Swapping residues at a lysine-framed, phenylalanine-studded site on a phospholipase D-like protein

The target is a phospholipase D-like domain-containing protein from Burkholderiales, and the patch of interest poses a mixed chemical problem. Two phenylalanines, F17 and F39, offer greasy surface, with the small residues A18, A44 and A118 nearby. Around them sit charges of both signs: lysines K10, K43 and K117, and acids D47 and D71. A binder therefore has to bury hydrophobic side chains and also match each charge with its opposite, all within a small area. Everything here, structures and outcomes alike, is computed; nothing has been measured.

Target sequence: MSTFIWNQPKTGEHGHFAAISRELIDAHIISMCSGHLKFGGVKAIGDELKKAVDRGARVIFYSNDKHTERDAAEALAKLGVEHIVVDHSRAYLHTKLYCFEAGDRYSAIVGSANITKAALTSNEELSYVVDGIKGDPQHRQLAAYPAYLDHRCRQDQAPRIDKNGNPIPLVYR

The starting binder is a 72-residue minibinder that meets this patch with its helices 1 and 3.

Starting binder sequence: MSRHEEIQPLRYDLLSAEDKLENVNKAGGSAANRARRAELLARIRSLSSQLRALGQGRWVDQALADFARENR

Predicted structure:
């Protein structure tokens, strides 16, 4: 059921934290594109991300190097989540798109909210949630963008640095 | 109401209170900000107690530790 969501402090219902957490529970393919990526955002959904990885889901994050906190990238790495960090000087990634596939269905959340604690909870944020059957016309149109993004981000990938200052090898997919 | 349906709103409220507390901590030491800070701390303690009662002690411990790390 396609619908709009926004952060609702009184109920928590239909907010970004709830919507993303719900989608993470059953998905076997998870693609998270967020221009800004902060430690508090990753940790807010960290339980769900870990459970997804533990059950064998394919989880990938995309963010740009200008707005990715080191601690956020480290937290994703500790969870075993693939993370592509794009060099902002080549193409400025600012997309907020979260795509999920579970069984024969897909869903996506697109709008204003990055993966930050503020955007998931306290900020005024608005997104649209779409869902349907995998391979339907809407899904085919939507899926073209994550496919394009994955290809482009891997071409424009910024060097990643571990906690010791050493380059982290690029993940080829 | 399922256990999940009880837990998620409380987790949301705790994370939101932490975010608001971070903003108050950055805003300075006025009397209004000190009162707001005290209110948010009390709210976080109350939400933490409710979540622990629902078996979420590990999650609470981690959320509080993450907040402390983020605001060090």

In the starting model, helix 1 of the binder lays R11, Y12, L15, S16, E18 and D19 along the target's F17, K117 and S122, while helix 3 brings D66, R69 and E70 to F39 and K43. Each candidate below is compared with the working design, meaning the best binder so far, which at the outset is the starting binder.

The first candidate is Q8L, near the start of the binder's helix 1. The swap likely makes the binder neither tighter nor looser than the working design. Binder Q8 only grazes target F17, S21 and E48; L8 packs against F17, S21 and R22. Elsewhere, binder W59 gains packing on D47 and R69 loses its salt bridge with E74. Leucine is more hydrophobic than glutamine, which probably explains the closer packing, but that brings no predicted net benefit. The swap is not kept.

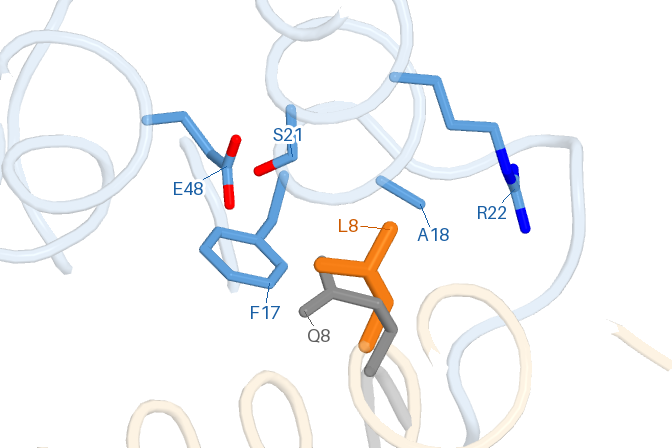
Close-up of Q8L, with the old side chain in gray, the new one in orange and target residues F17, A18, S21, R22 and E48 in blue. In every panel, a dashed line is a polar contact in that particular model; the text follows the consensus of the predictions, so the two can differ.

The next candidate is L15Q, in the middle of the helix 1 contact surface. Curator note: with this swap in place, the binder plausibly binds the target much worse. L15 packs on target F17, A44 and the K117 side chain. With Q15 the model settles on no dependable placement, so its new contacts can't be read. A likely reason is that a polar side chain is a poor replacement for leucine against F17 and A44. The working design stays as it was.

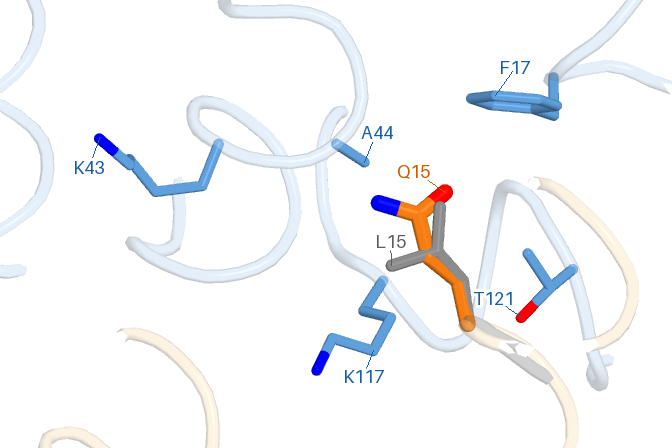
Close-up of L15Q, laid onto the earlier design's pose, with target residues F17, K43, A44, K117 and T121.

D19W swaps an acid on helix 1 for the largest aromatic. By the model's reckoning, this variant is a much weaker binder than the working design. D19 packs on K117, A118 and S122 of the target and hydrogen-bonds to S122. The tryptophan version has no trustworthy pose. Tryptophan is far bulkier than aspartate and has no negative charge to place near K117, which may be why it is disfavored. The swap is dropped.

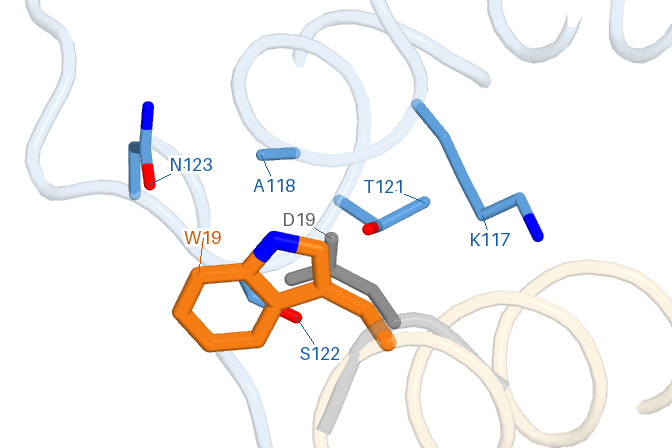
Close-up of D19W, with target residues K117, A118, T121, S122 and N123.

L15F returns to the leucine, this time with an aromatic. Its classification is strongly affinity-reducing, as a prediction. Here the contacts don't account for the result: F15 still packs on target F17, A44 and K117, just as L15 does. The ring is bulkier than leucine, so a poorer fit in the same spot is a reasonable guess, but no more than that. L15 stays.

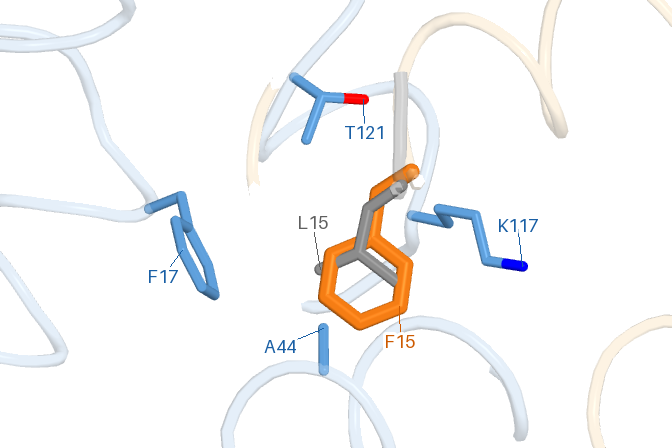
Close-up of L15F, with target residues F17, A44, K117 and T121.

Y12V+E18F changes two helix 1 positions together. Seemingly, this variant's affinity for the target is much lower than that of the working design. Y12 packs on target G12, F17 and T121, and its side chain hydrogen-bonds to the backbone of T121; V12 keeps the packing but not the hydrogen bond. E18 forms a salt bridge with K117, whereas F18 merely brushes it. Binder E22 picks up a salt bridge with K117, but R11 loses its salt bridge with D47, S16 its backbone hydrogen bond to S122, and D19 its packing on K117. Losing polar and charged partners probably costs binding, though the pair can't be split into separate blame. Neither swap is carried forward.

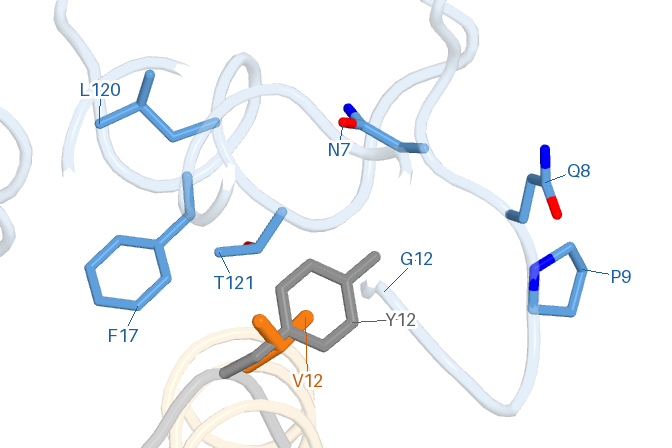
Close-up of Y12V, with target residues N7, Q8, P9, G12, F17, L120 and T121.

Y12D+S16D puts two acids on the same face of helix 1. The pair likely makes for a much looser binder than the working design. Y12 supplies the aromatic packing on F17 described above, and S16 hydrogen-bonds to target S122 through both its backbone and its side chain. Neither D12 nor D16 is placed with any confidence. A charged aspartate is plausibly a bad neighbor for F17, but this candidate alone doesn't show which swap does the harm. Both are set aside.

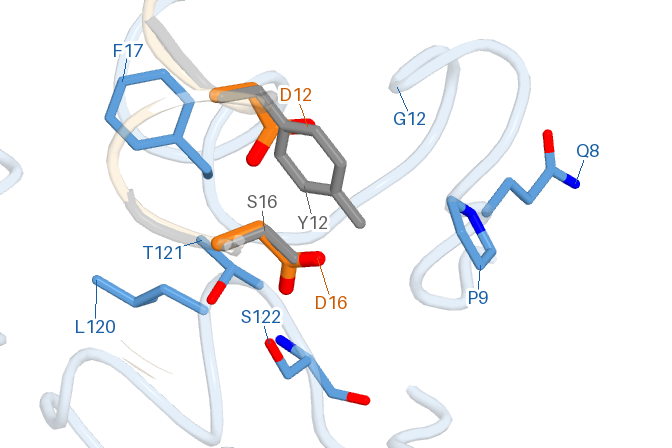
Close-up of Y12D+S16D, laid onto the earlier design's pose, with target residues Q8, P9, G12, F17, L120, T121 and S122.

R11E reverses a charge on helix 1. Curator note: with it in place, the binder plausibly binds the target worse, by a plain margin rather than a drastic one. R11 packs on F17 and forms salt bridges with D47 and E48 of the target. E11 keeps the F17 packing but loses both salt bridges. Binder Q8 gains packing on A18, and Y12 gains packing on T11. The likely reason for the loss is charge: a glutamate facing two target acids should be repelled where arginine is attracted. R11 stays.

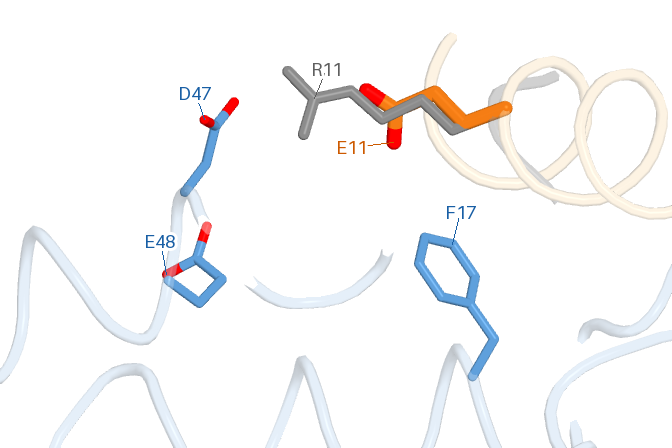
Close-up of R11E, with target residues F17, D47 and E48.

L15V tries a shorter hydrophobic side chain at the helix 1 leucine. By the model's reckoning, it gives a much weaker binder than the working design. L15 reaches F17, A44 and K117; V15 has no reliable modelled position. Valine is still hydrophobic, so greasiness alone doesn't seem to be enough. Its smaller size may leave the space beside F17 and A44 underfilled. The working design is unchanged.

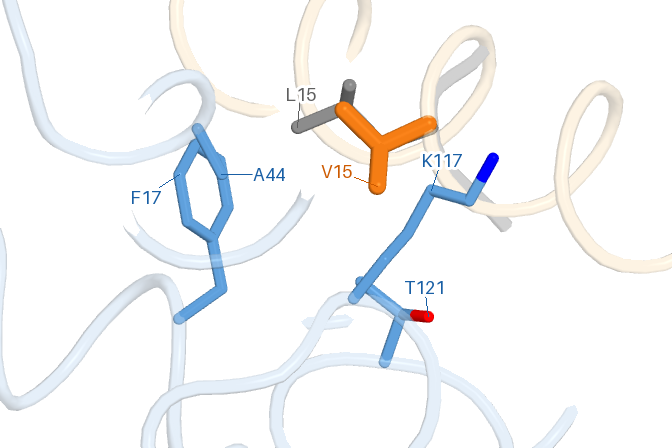
Close-up of L15V, with target residues F17, A44, K117 and T121.

D66N+E70D alters two acids on helix 3. The predicted classification is strongly affinity-reducing. D66 packs on target F39 and K43 and forms a salt bridge with K43. E70 packs on F39, hydrogen-bonds through its side chain to the backbone of G40, and forms a salt bridge with K117. Neither replacement has a pose worth trusting. Asparagine gives up the charge that pairs with K43, while aspartate keeps its charge on a shorter side chain, so either change could matter, and their shares can't be separated. Both acids are retained.

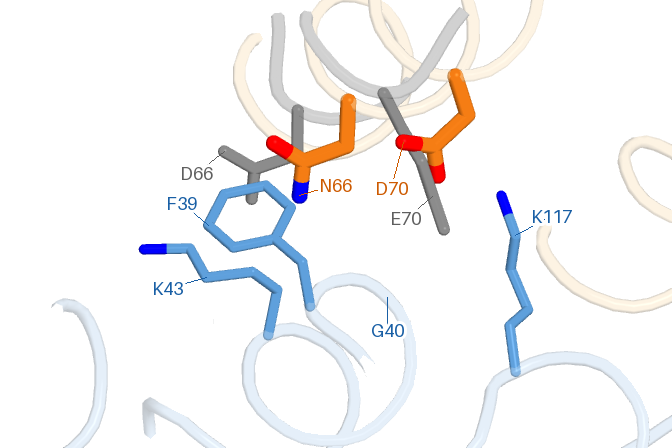
Close-up of D66N+E70D, with target residues F39, G40, K43 and K117.

R11Y replaces the helix 1 arginine with an aromatic. Seemingly, its affinity for the target is much lower than that of the working design. In place of R11, with its packing on F17 and its salt bridges to D47 and E48, stands a Y11 that the model can't place firmly. Tyrosine could in principle stack near F17, but it carries no positive charge for the two acids, which is the simplest explanation. R11 remains.

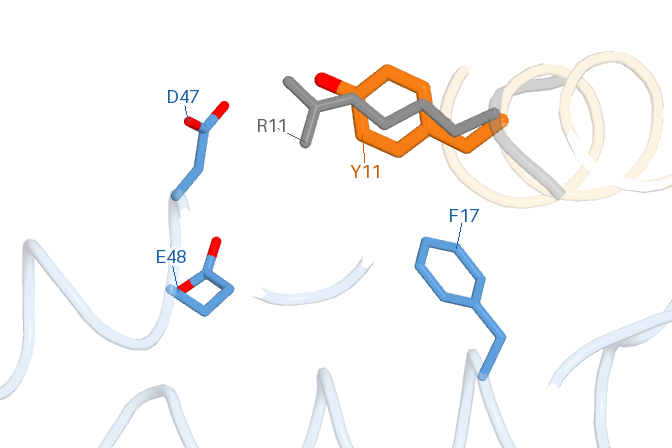
Close-up of R11Y, with target residues F17, D47 and E48.

Y12E+L15M changes two helix 1 residues that both pack on target F17. The combination likely makes the binder much looser than the working design. Y12 also contacts G12 and T121, and L15 also contacts A44 and K117. Confidence in the pose is lost for both E12 and M15. A charged glutamate in place of an aromatic next to F17 is the more obvious chemical mismatch, but the methionine can't be cleared, since the two are only seen together. Neither is kept.

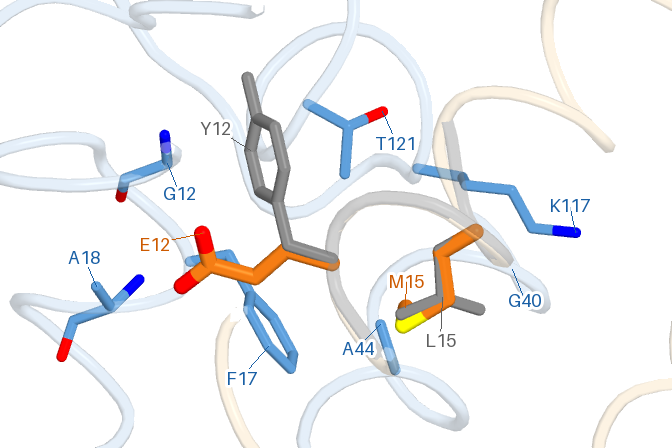
Close-up of Y12E+L15M, laid onto the earlier design's pose, with target residues G12, F17, A18, G40, A44, K117 and T121.

K20A trims a lysine at the edge of the helix 1 contact. Curator note: with it in place, the binder plausibly binds the target much worse. K20 itself has only a glancing contact with S122, and A20 has no lasting one, so the position's own contacts don't explain the size of the drop. The neighbors change more: S16 loses both hydrogen bonds to S122, D19 loses its packing on K117, and binder Q62 gains packing on K43. Why this small truncation would unsettle them is unclear. K20 stays.

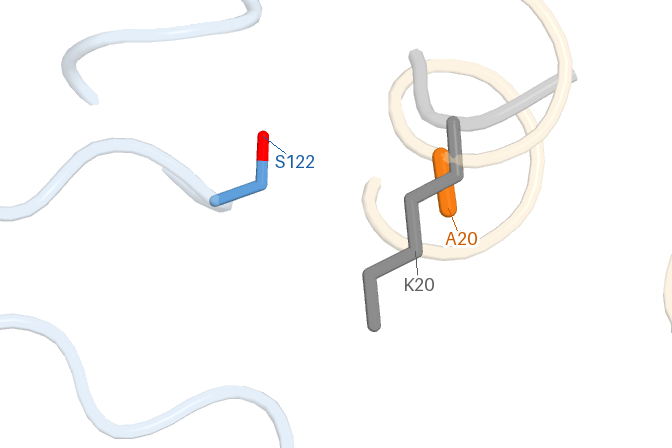
Close-up of K20A, with target residue S122.

S16D tests the helix 1 serine on its own. By the model's reckoning, this is a much weaker binder than the working design. S16 makes a backbone and a side-chain hydrogen bond to target S122; D16 still packs on S122 but makes neither. On helix 3, R69 also loses its salt bridge with E74. Aspartate is larger than serine and charged, which probably makes it a poor fit for this close contact. Serine is retained.

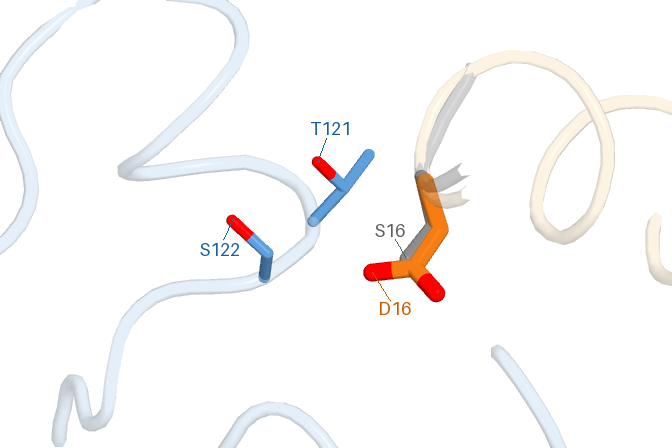
Close-up of S16D, with target residues T121 and S122.

P9S+Y12F changes two positions on helix 1. The predicted classification is affinity-enhancing, by a plain margin. P9 has slight contact with target T11, and S9 slight contact with T11 and G12. Y12 packs on G12, F17 and T121 and hydrogen-bonds to the T121 backbone; F12 keeps the packing on F17 and T121 without that bond. R11 loses its salt bridge with D47. Phenylalanine keeps an aromatic ring against F17 with no hydroxyl to satisfy, which may help, but how the gain divides between the two swaps is unknown. Both are carried forward, and the working design now has S9 and F12.

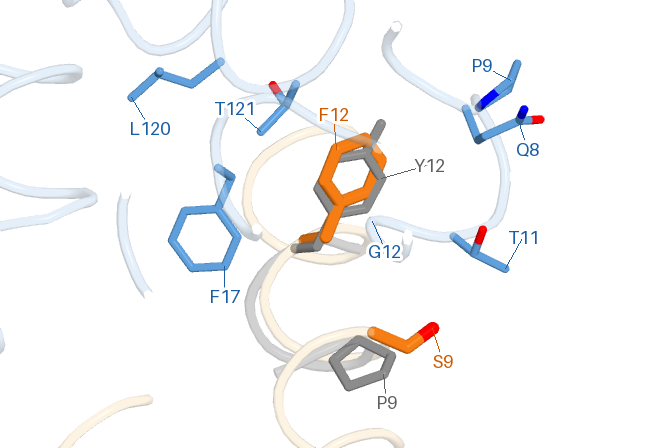
Close-up of P9S+Y12F, with target residues Q8, P9, T11, G12, F17, L120 and T121.

D19Y+E70R, made on the updated working design, changes one acid on helix 1 and one on helix 3. Seemingly, its affinity for the target is much lower than that of the working design. D19 packs on K117, A118 and S122 and hydrogen-bonds to S122, while E70 holds its salt bridge with K117 and its hydrogen bond to the G40 backbone. The model has no firm position for Y19 or R70. Removing two negative charges near K117, and adding a positive one, is a likely source of trouble, though the two swaps aren't separated. Both acids stay.

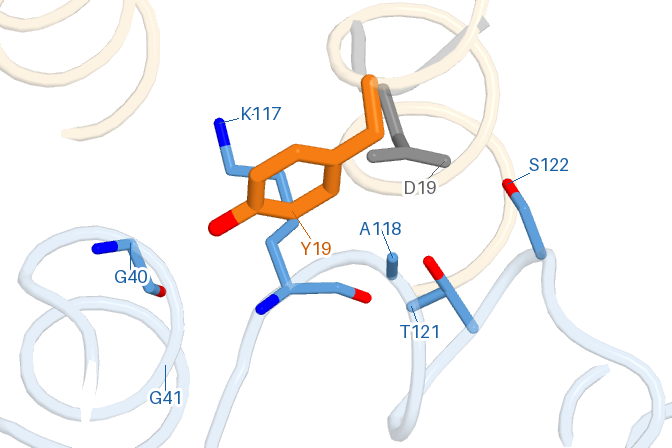
Close-up of D19Y, laid onto the earlier design's pose, with target residues G40, G41, K117, A118, T121 and S122.

S16D+W59R pairs the helix 1 serine with a tryptophan on helix 3. The pair likely makes the binder much looser than the working design. S16 has its two hydrogen bonds to S122, and W59 only skirts target D47. Both new side chains lack a confident placement. An arginine might be expected to welcome D47, but any such benefit isn't visible here, and S16D alone is already predicted to be harmful on the starting binder. The effect of W59R by itself remains unknown. Neither swap is kept.

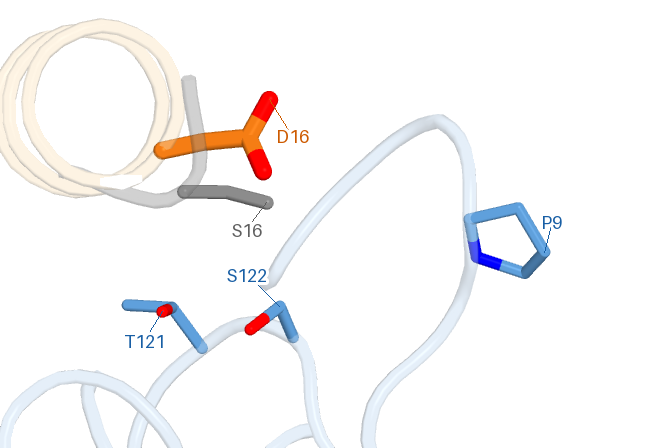
Close-up of S16D, with target residues P9, T121 and S122.

F67K changes a helix 3 phenylalanine. Curator note: with it in place, the binder plausibly binds the target much worse. F67 has just a marginal contact with target K117, and K67 can't be positioned reliably. A second lysine close to K117 would set like charges against each other, which is a plausible reason, although so slight a contact can't fully explain so large a drop. F67 stays.

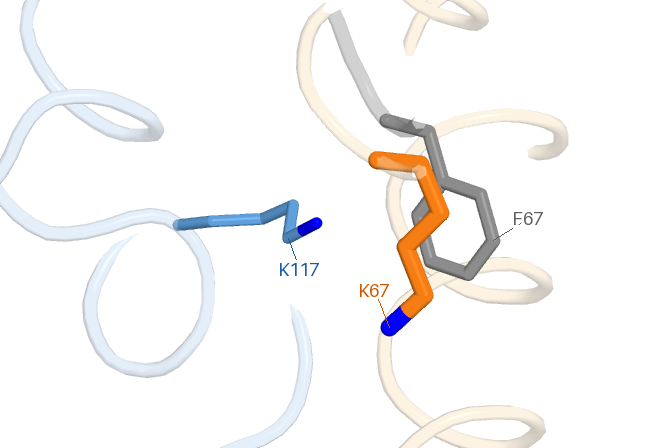
Close-up of F67K, with target residue K117.

R69H changes a helix 3 arginine. By the model's reckoning, this variant is a stronger binder than the working design, by a plain margin. R69 packs on target F39 and forms a salt bridge with D71; H69 keeps the packing and has a hydrogen bond to D71 instead. Histidine's aromatic ring may suit the face of F39 while still offering D71 a polar partner. The swap is carried forward.

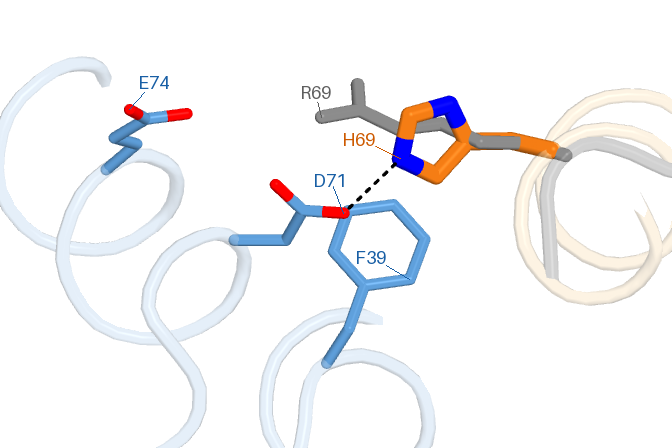
Close-up of R69H, with target residues F39, D71 and E74.

The overall best is therefore the starting binder with P9S, Y12F and R69H, predicted to bind far better than the start.

Final binder sequence: MSRHEEIQSLRFDLLSAEDKLENVNKAGGSAANRARRAELLARIRSLSSQLRALGQGRWVDQALADFAHENR

Its modelled interface is confident. S9 hydrogen-bonds to target K10, F12 packs on K10, H14, F17 and T121, and binder D13 forms a salt bridge with K10. The contacts of L15, S16, E18, D19, D66 and E70 match those of the starting model.

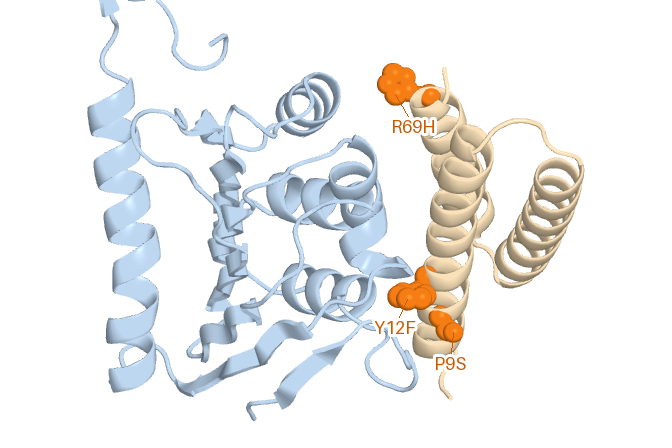
The whole final complex, with the target in pale blue, the binder in pale orange and the side chains that differ from the start as orange spheres.

What this target wants from a binder, as far as the predictions go, is a precise hydrophobic core ringed by matched charges. Position 15 favors leucine: polar glutamine, bulkier phenylalanine and shorter valine are each predicted to be much worse, and methionine fails in company with Y12E. Position 12 appears to favor an aromatic against F17, and the tyrosine hydroxyl seems dispensable, but every swap there came with a partner, so this stays tentative. Position 16 favors a small serine beside S122, and aspartate is best avoided.

Around that core, the predictions favor acids facing the lysines: E18 and E70 toward K117, D66 toward K43. Their swaps were all tested in pairs, so the individual importance of each is unproven. D19 also looks worth keeping, since tryptophan alone is strongly disfavored there. Position 11 favors arginine over glutamate or tyrosine, yet its salt bridge with D47 is absent from the best design, so that bridge can't be the whole story. Position 69 favors histidine, which pairs packing on F39 with a polar contact to D71.

Finally, residues with little direct contact are not free to change. K20A and F67K are both predicted to be very costly, while Q8L makes no difference despite its added packing. For this target, the predictions favor keeping a well-fitted contact over simply adding more greasy surface.